The target is the hydrogenase maturation factor HypA from Chloroflexota.

Target sequence: MHELSVTESLLEIALRHAQQAGATRVTALHLVIGQLSSIVDDSVQFYWDFVSKDTIAEGARLHFRRIPTELACQACGERYAPDGENLACPKCKGTRVRVAAGDEFRLDSIDVEPDAPPEEQDAEERPRR

Starting binder: GVVRIEGIPLRTPLAELLNLLRDFRGRVLSEEELERVRERLKEMARRYAKFPEMMELRKRLEAEGLSDEEIMRRAADFMDQ

The predicted pose of the binder on its target:
């Protein structure tokens, strides 16, 4: 797995959505990264500074929300963080477990500066909520 | 002003690109999947520890006058070792 390749994909996606919105600049990305992704957020920021040059996303601020690994024991229902490499339930010692959190990787949102005439600028009201 | 765009559909295309992030979809893990989770946790800890060393490498490569592209490539190789 390549953090550089992931970062390039994030750039492409951010630029595409910014372009569709008529934006002139991307100022931030809001990312959720689970521990099990094996992606180091500081590495993504490092590659971002290189790959975003000369794009409307250059200098965008990356906001990371790290999600720690949480397991859930199927036998007794205990939810817990692994203890190093020991994945067994701390209560019943069983290994029939599932991942309850920590497998996330997504781009929740981006912040942009609009370029469209005021009558076309309804992005701030974006959701028909 | 700054506008926030939400609801970006990254799950399917990016998950397919990465593949590995979907192995643990909340099912009871097989012994093989348990081992994969162990390896992921160990790998994550190792990569976090390597990042400061990678930044020192970057400083040396900048001092040697390497291009941004070469520095980025060398840094990525270092992190994947």
């Amino acid at each position: 797995m390549h953090e550089l390749s992931v970062t390039e994909s994030l750039l492409e996606i951010a630029l595409r959505h910014a372009q569709q919105a008529g934006a002139t600049r991307v100022t931030a990305l809001h990312l959720v990264i689970g521990q099990l992704s094996s992606i180091v957020d500081d590495s993504v920021q490092f590659y971002w500074d290189f790959v975003s040059k000369d794009t409307i996303a250059e200098g965008a601020r990356l906001h990371f929300r790290r999600i720690p690994t949480e397991l859930a024991c199927q036998a007794c229902g205990e939810r817990y963080a692994p203890d190093g490499e020991n994945l067994a339930c701390p209560k019943c010692k069983g290994t029939r477990v599932r991942v309850a959190a920590g497998d996330e990787f997504r781009l929740d949102s981006i912040d942009v500066e609009p370029d469209a005439p005021p009558e076309e600028q309804d992005a701030e009201e974006r959701p028909r909520r | 002003g700054v506008v926030r765009i939400e609801g970006i559909p990254l799950r399917t295309p990016l998950a397919e690109l990465l593949n590995l992030l979907r192995d643990f979809r909340g099912r009871v893990l097989s012994e093989e999947e348990l081992e994969r989770v162990r390896e992921r946790l160990k790998e994550m800890a190792r990569r976090y520890a390597k990042f400061p060393e990678m930044m020192e490498l970057r400083k040396r490569l900048e001092a040697e006058g390497l291009s941004d592209e070469e520095i980025m490539r060398r840094a990525a190789d270092f992190m994947d070792q």

All structures and binding outcomes here are computed predictions, with no measurements behind them.

Trial 1 makes R4K+P9G in the starting binder, our first reference (the best design so far). Binder R4 hydrogen bonds to target H30 and forms a salt bridge with D111, while binder P9 rests against target H17. The variant scores about level with the reference, which is kept. The lysine only grazes target D108 and S109, and the glycine hardly reaches target I13. The old contacts may be dispensable, unless the two changes offset each other.

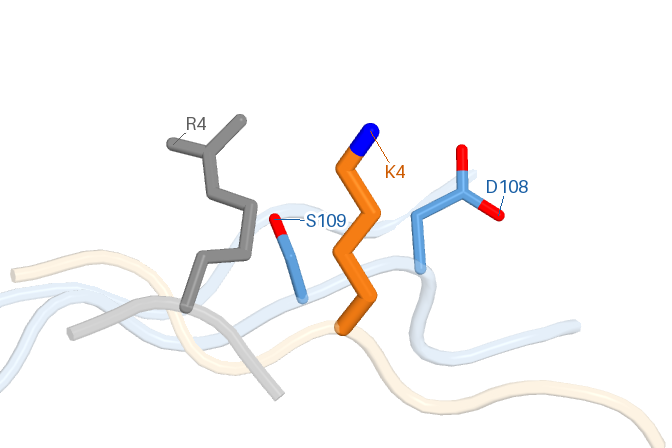
R4K near target D108 and S109, with the old side chain gray, the new one orange and target residues blue. Each close-up shows one of several predicted models, with close polar atoms joined by dashes; a bond that most other predictions lack is treated as absent in the text.

Trial 2 is L17I+L18Q, in the binder's first helix. L17 just brushes target S9, and L18 lies against target M1, V6 and F105. The pair is computed to be favorable and becomes the reference. Both new side chains contact target F105, and the glutamine hydrogen bonds to its backbone. Binder L14 and L21 gain contacts too. An amide can satisfy a backbone polar group where leucine cannot, which may help seat the helix, though neither change is tested alone.

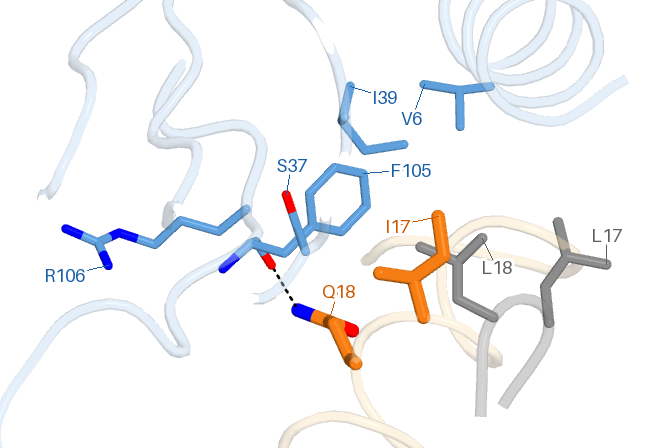
L17I and L18Q with target V6, S37, I39, F105 and R106.

Trial 3 tries V28N+R38N. Binder V28, in a loop, touches target Q74 and R96. In the second helix, R38 lies along target E85 and L87 and hydrogen bonds to the E85 backbone. This design scores below the reference. N28 gains a hydrogen bond to target Q74 but gives up the valine's packing, and N38 makes only glancing contact. Asparagine is probably too polar for the first site, too short for the second, or both.

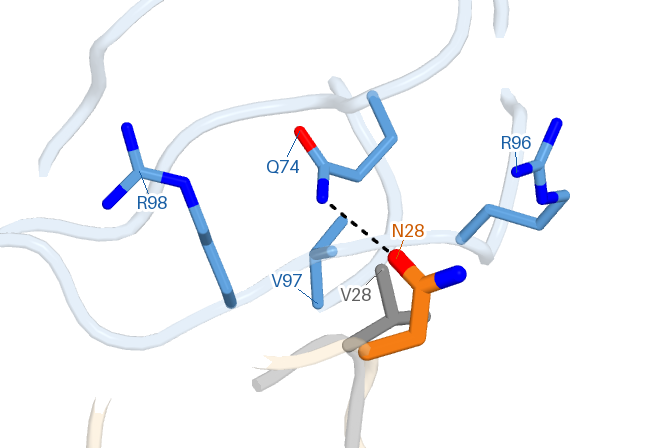
V28N beside target Q74, R96, V97 and R98.

Trial 4 combines R47K+Y48L+A75V. Binder R47 pairs with target E3, Y48 contacts target V40 and hydrogen bonds to D41 and R66, and A75 touches target F46. The variant is predicted to bind more weakly. Lysine keeps the salt bridge and valine keeps the F46 contact, but leucine retains only V40. The binder's N-terminal strand also shifts its backbone pairing with the target. Either that shift or the lost hydrogen bonds could contribute, and this trial cannot separate them.

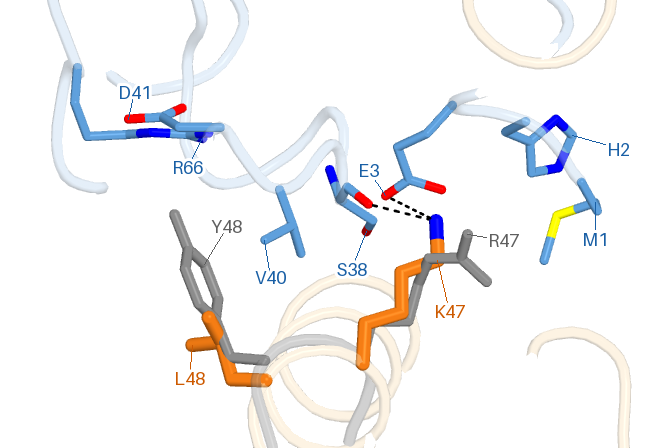
R47K and Y48L with target E3, S38, V40, D41 and R66.

Trial 5 brings I17V+L29M+I71F. Binder I17 sits against target F105, L29 shares a backbone hydrogen bond with target V97, and I71 skims target F50. Together they are computed to be strongly unfavorable. M29 adds packing along target V97, R98 and V99, and F71 reaches target F46. However, V17 now meets target M1, and binder Q18 also lets go of F105. Losing that grip may outweigh the added hydrophobic contact.

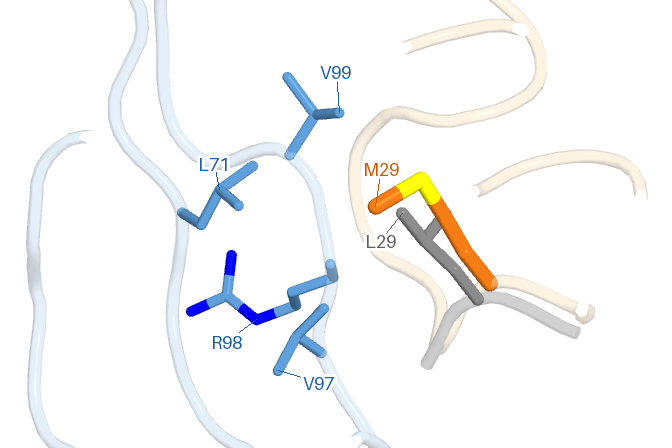
L29M with target L71, V97, R98 and V99.

Trial 6 is L20A+Y48L+A75V. Binder L20 has no lasting target contact, Y48 engages target V40, D41 and R66, and A75 touches target F46. The design scores above the reference, and all three changes carry forward. L48 again keeps only V40, V75 spans target F46 and Y47, and A20 stays off the interface. The tyrosine's hydrogen bonds therefore look expendable. Since trial 4 shared two of these changes, either R47K hurt there or L20A helps here, or both. The direct contacts don't settle which.

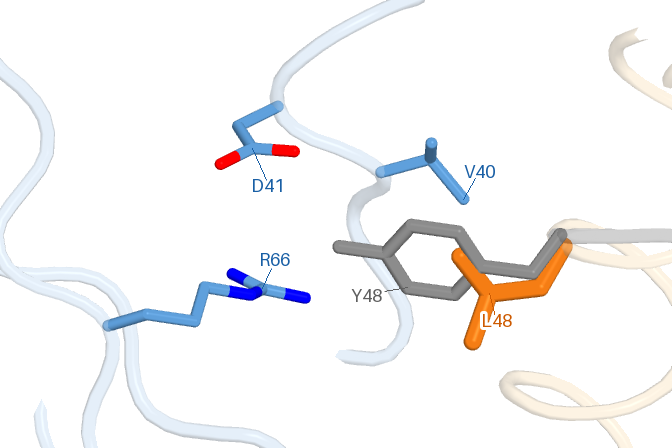
Y48L near target V40, D41 and R66.

Trial 7 makes R27Y+L29N+D68E. Binder R27 lightly touches target V97 and R98. L29 now nestles against target V97 and V99 as well as making its backbone bond, and D68 contacts target F50 and pairs with K53. Binding is predicted to be weaker. E68 preserves the aspartate's interactions, but Y27 finds no steady partner, N29 loses both packing and backbone bond, and binder V28 comes away too. The loop may need a hydrophobic side chain at 29 to stay docked.

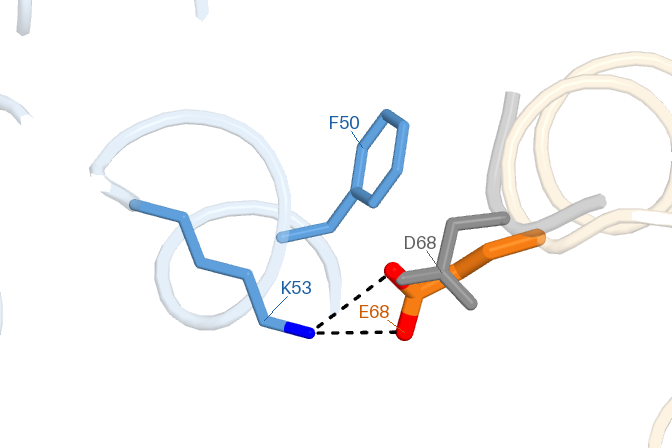
D68E beside target F50 and K53.

In trial 8 the changes are R40F+D80N. Binder R40 leans on target L36 and hydrogen bonds to its backbone. D80 bonds to the backbone of target M1 and H2, close to the like-charged E3. The result scores far below the reference. F40 still touches L36 but has no side-chain donor for its backbone, and N80 bonds only to M1. These polar links seem to be worth more than any relief of charge repulsion.

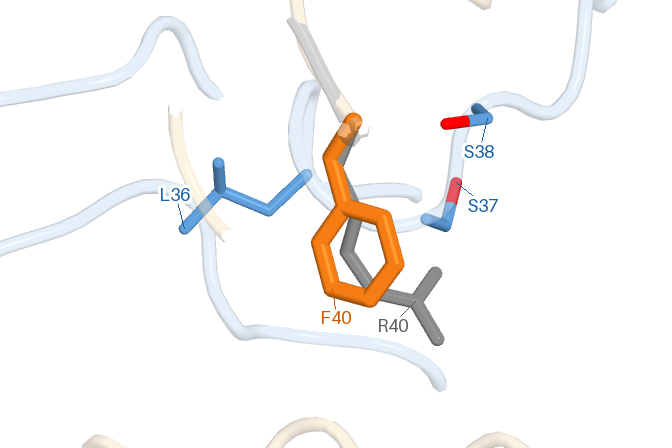
R40F with target L36, S37 and S38.

Trial 9 tests Q18F+L48M. Binder Q18 contacts target F105 and bonds to its backbone, while L48 touches target V40. This pair is predicted to bind much more weakly. Each new side chain keeps the same packing partner, but phenylalanine cannot make the glutamine's hydrogen bond. Read alongside trial 2, that suggests position 18 prefers an amide to a hydrophobe, although the more flexible methionine may share the blame.

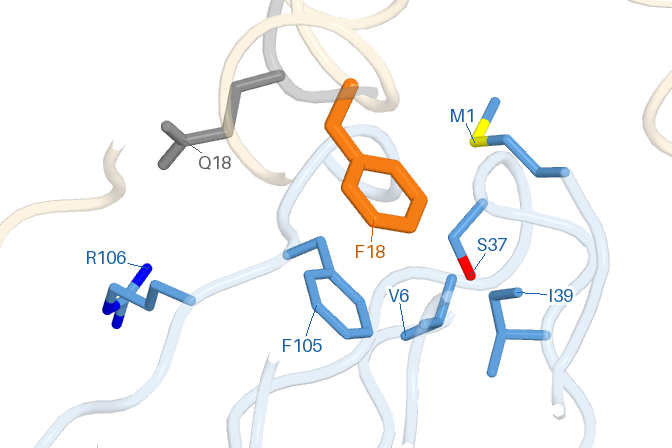
Q18F among target M1, V6, S37, I39, F105 and R106.

Trial 10 pairs R4K+V75F. Binder R4 engages target H30, S109 and D111, and V75 lies against target F46 and Y47. The combination is computed to be highly unfavorable. K4 makes only faint contact, F75 extends to target S43, and the N-terminal strand slips into a different backbone pairing, much as in trial 4. R4K was tolerated in trial 1, so an oversized ring at 75 is a plausible cause, but the background differs and the slip may matter too.

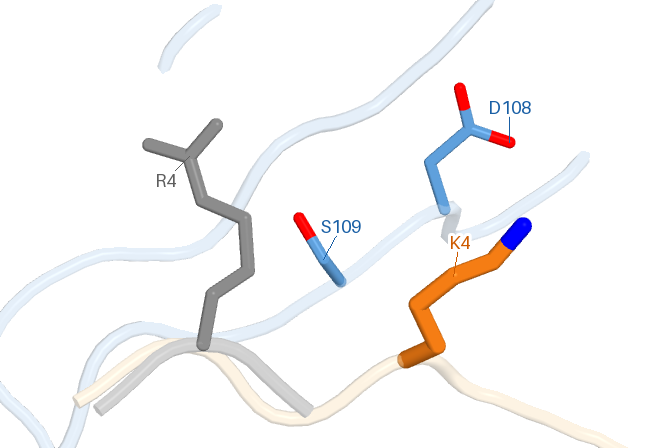
R4K next to target D108 and S109.

Trial 11 is L14F+L21S+R25P. Binder L14 fits among target V6, S9, L10 and F105. L21 touches target L36, S37 and D103, and R25 forms a salt bridge with that same aspartate. The variant scores below the reference. F14 trades V6 and F105 for target I13 and L107, S21 scarcely touches anything, and proline removes the salt bridge. Binder Q18 also loses its hydrogen bond, so the first helix probably sits less well overall.

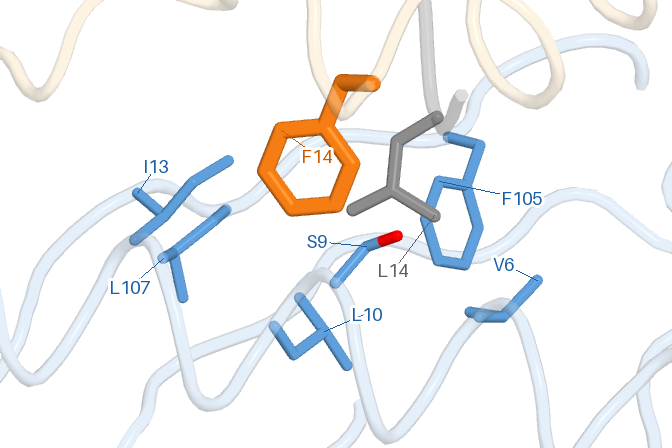
L14F among target V6, S9, L10, I13, F105 and L107.

Trial 12 makes I17L+R25M, where binder I17 contacts target F105 and R25 pairs with target D103. Much weaker binding is predicted. L17 has no stable contact, and M25 lies against target V99 and D103 without complementing the charge. Of the residues tried at 17, only isoleucine packs against F105, which hints that its shape matters. The lost salt bridge is an equally possible cause.

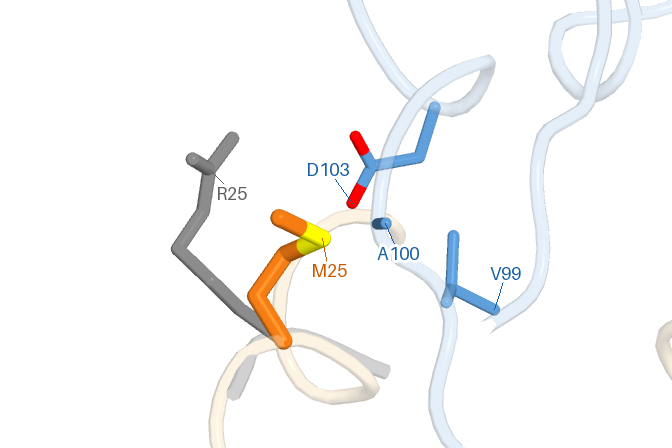
R25M near target V99, A100 and D103.

Trial 13 tries F51N+E69M. Binder F51 covers target D42 and S43, whereas E69 has no steady partner on the target. This one scores far below the reference. N51 hydrogen bonds to D42 but leaves S43, M69 remains out of contact, and binder M55 loses target F46. The aromatic ring may support the hydrophobic cluster here in a way that a small amide cannot.

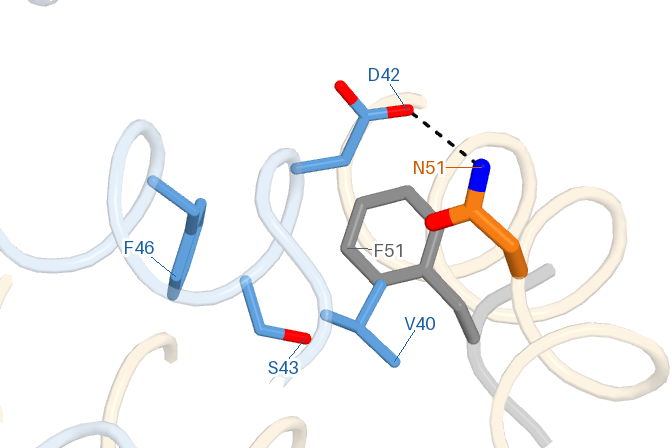
F51N with target V40, D42, S43 and F46.

Trial 14 introduces P9Y+L14R. Binder P9 now only grazes target I13 and H17, and L14 occupies the patch formed by target V6, S9, L10 and F105. The changes are computed to be very unfavorable. Y9 remains marginal, R14 makes no lasting contact, and binder L10 also leaves F105. The likeliest reading is that a charged side chain cannot replace leucine on this largely nonpolar surface.

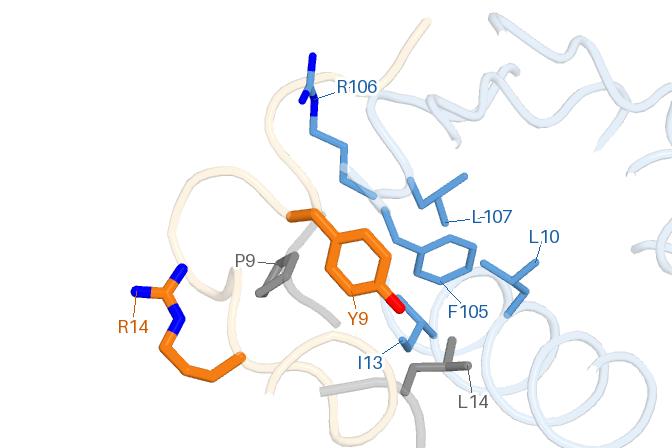
L14R and P9Y with target L10, I13, F105, R106 and L107.

Trial 15 is E33D+M54A, both in the second helix. Binder E33 has no persistent target contact, and M54 touches target F46. The design is predicted to bind more tightly and becomes the reference. Neither new residue holds a target contact, but binder F51 now reaches F46, and binder R11 stops pressing against the like-charged target R16. Trimming the methionine may give F51 room to settle, though the contacts explain this gain only loosely.

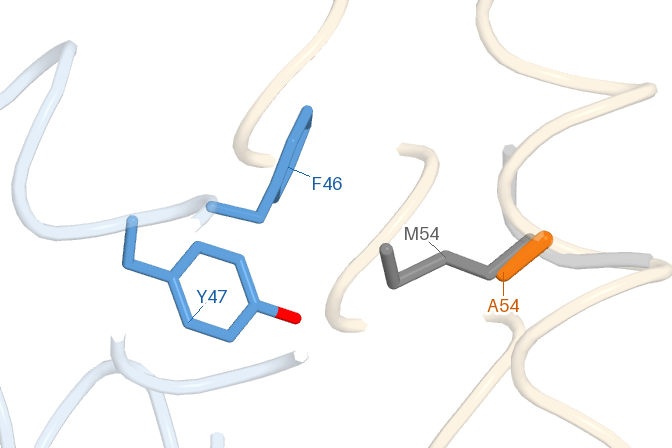
M54A near target F46 and Y47.

Trial 16 combines R47S+D68L+A76Y. Binder R47 and D68 form salt bridges with target E3 and K53 respectively, and A76 tucks against target L4 and Y47. The variant scores below the reference. Serine makes only slight contact, leucine keeps target F50 but not K53, and tyrosine adds target H2 while losing a backbone hydrogen bond to Y47. The extra packing probably fails to repay the lost polar interactions.

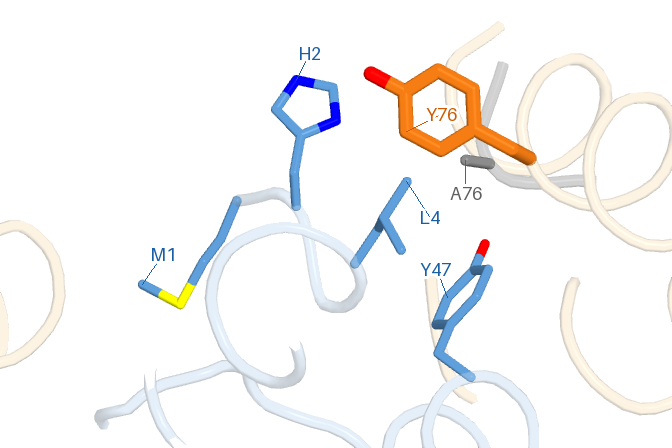
A76Y with target M1, H2, L4 and Y47.

The best design is the one from trial 15. It carries L17I+L18Q+L20A+E33D+Y48L+M54A+A75V and scores far above the start, with a confidently predicted interface.

Final binder: GVVRIEGIPLRTPLAEIQNALRDFRGRVLSEEDLERVRERLKEMARRLAKFPEAMELRKRLEAEGLSDEEIMRRVADFMDQ

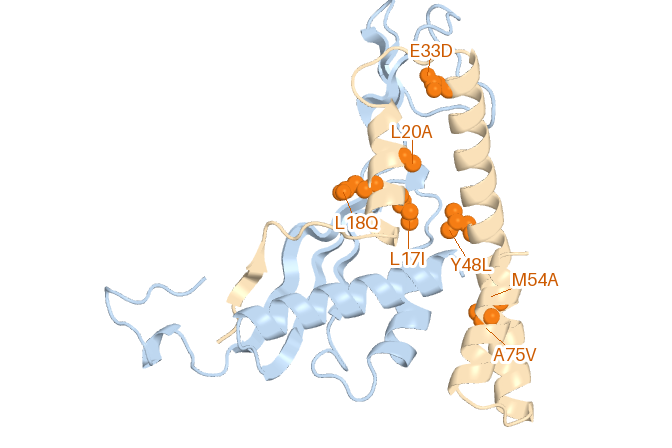
The final complex, with the target pale blue, the binder pale orange and side chains that differ from the start as orange spheres.

Because every trial bundled changes, the preferences of single positions are inferences. The predictions favor a first helix fitted closely around target F105, with leucine at binder position 14, isoleucine at 17, a backbone-bonding glutamine at 18 and leucine at 21. They also favor keeping the backbone pairing of binder V3 and I5 with target V112 and I110, and a hydrophobic V28 and L29 holding the binder loop against target R96, V97 and V99. Around target F46 and Y47, the preferred arrangement is an aromatic residue at binder 51 with small nonpolar ones at 54, 75 and 76. At binder 48, a leucine against target V40 is enough.

Among polar contacts, the better-scoring designs keep binder R25, R47 and D68 opposite target D103, E3 and K53, and keep binder R38, R40 and D80 bonded to the target backbone. The predictions argue against putting polar or charged residues at binder 14, 21, 29 or 51, and against trading those salt bridges and backbone bonds for hydrophobic bulk.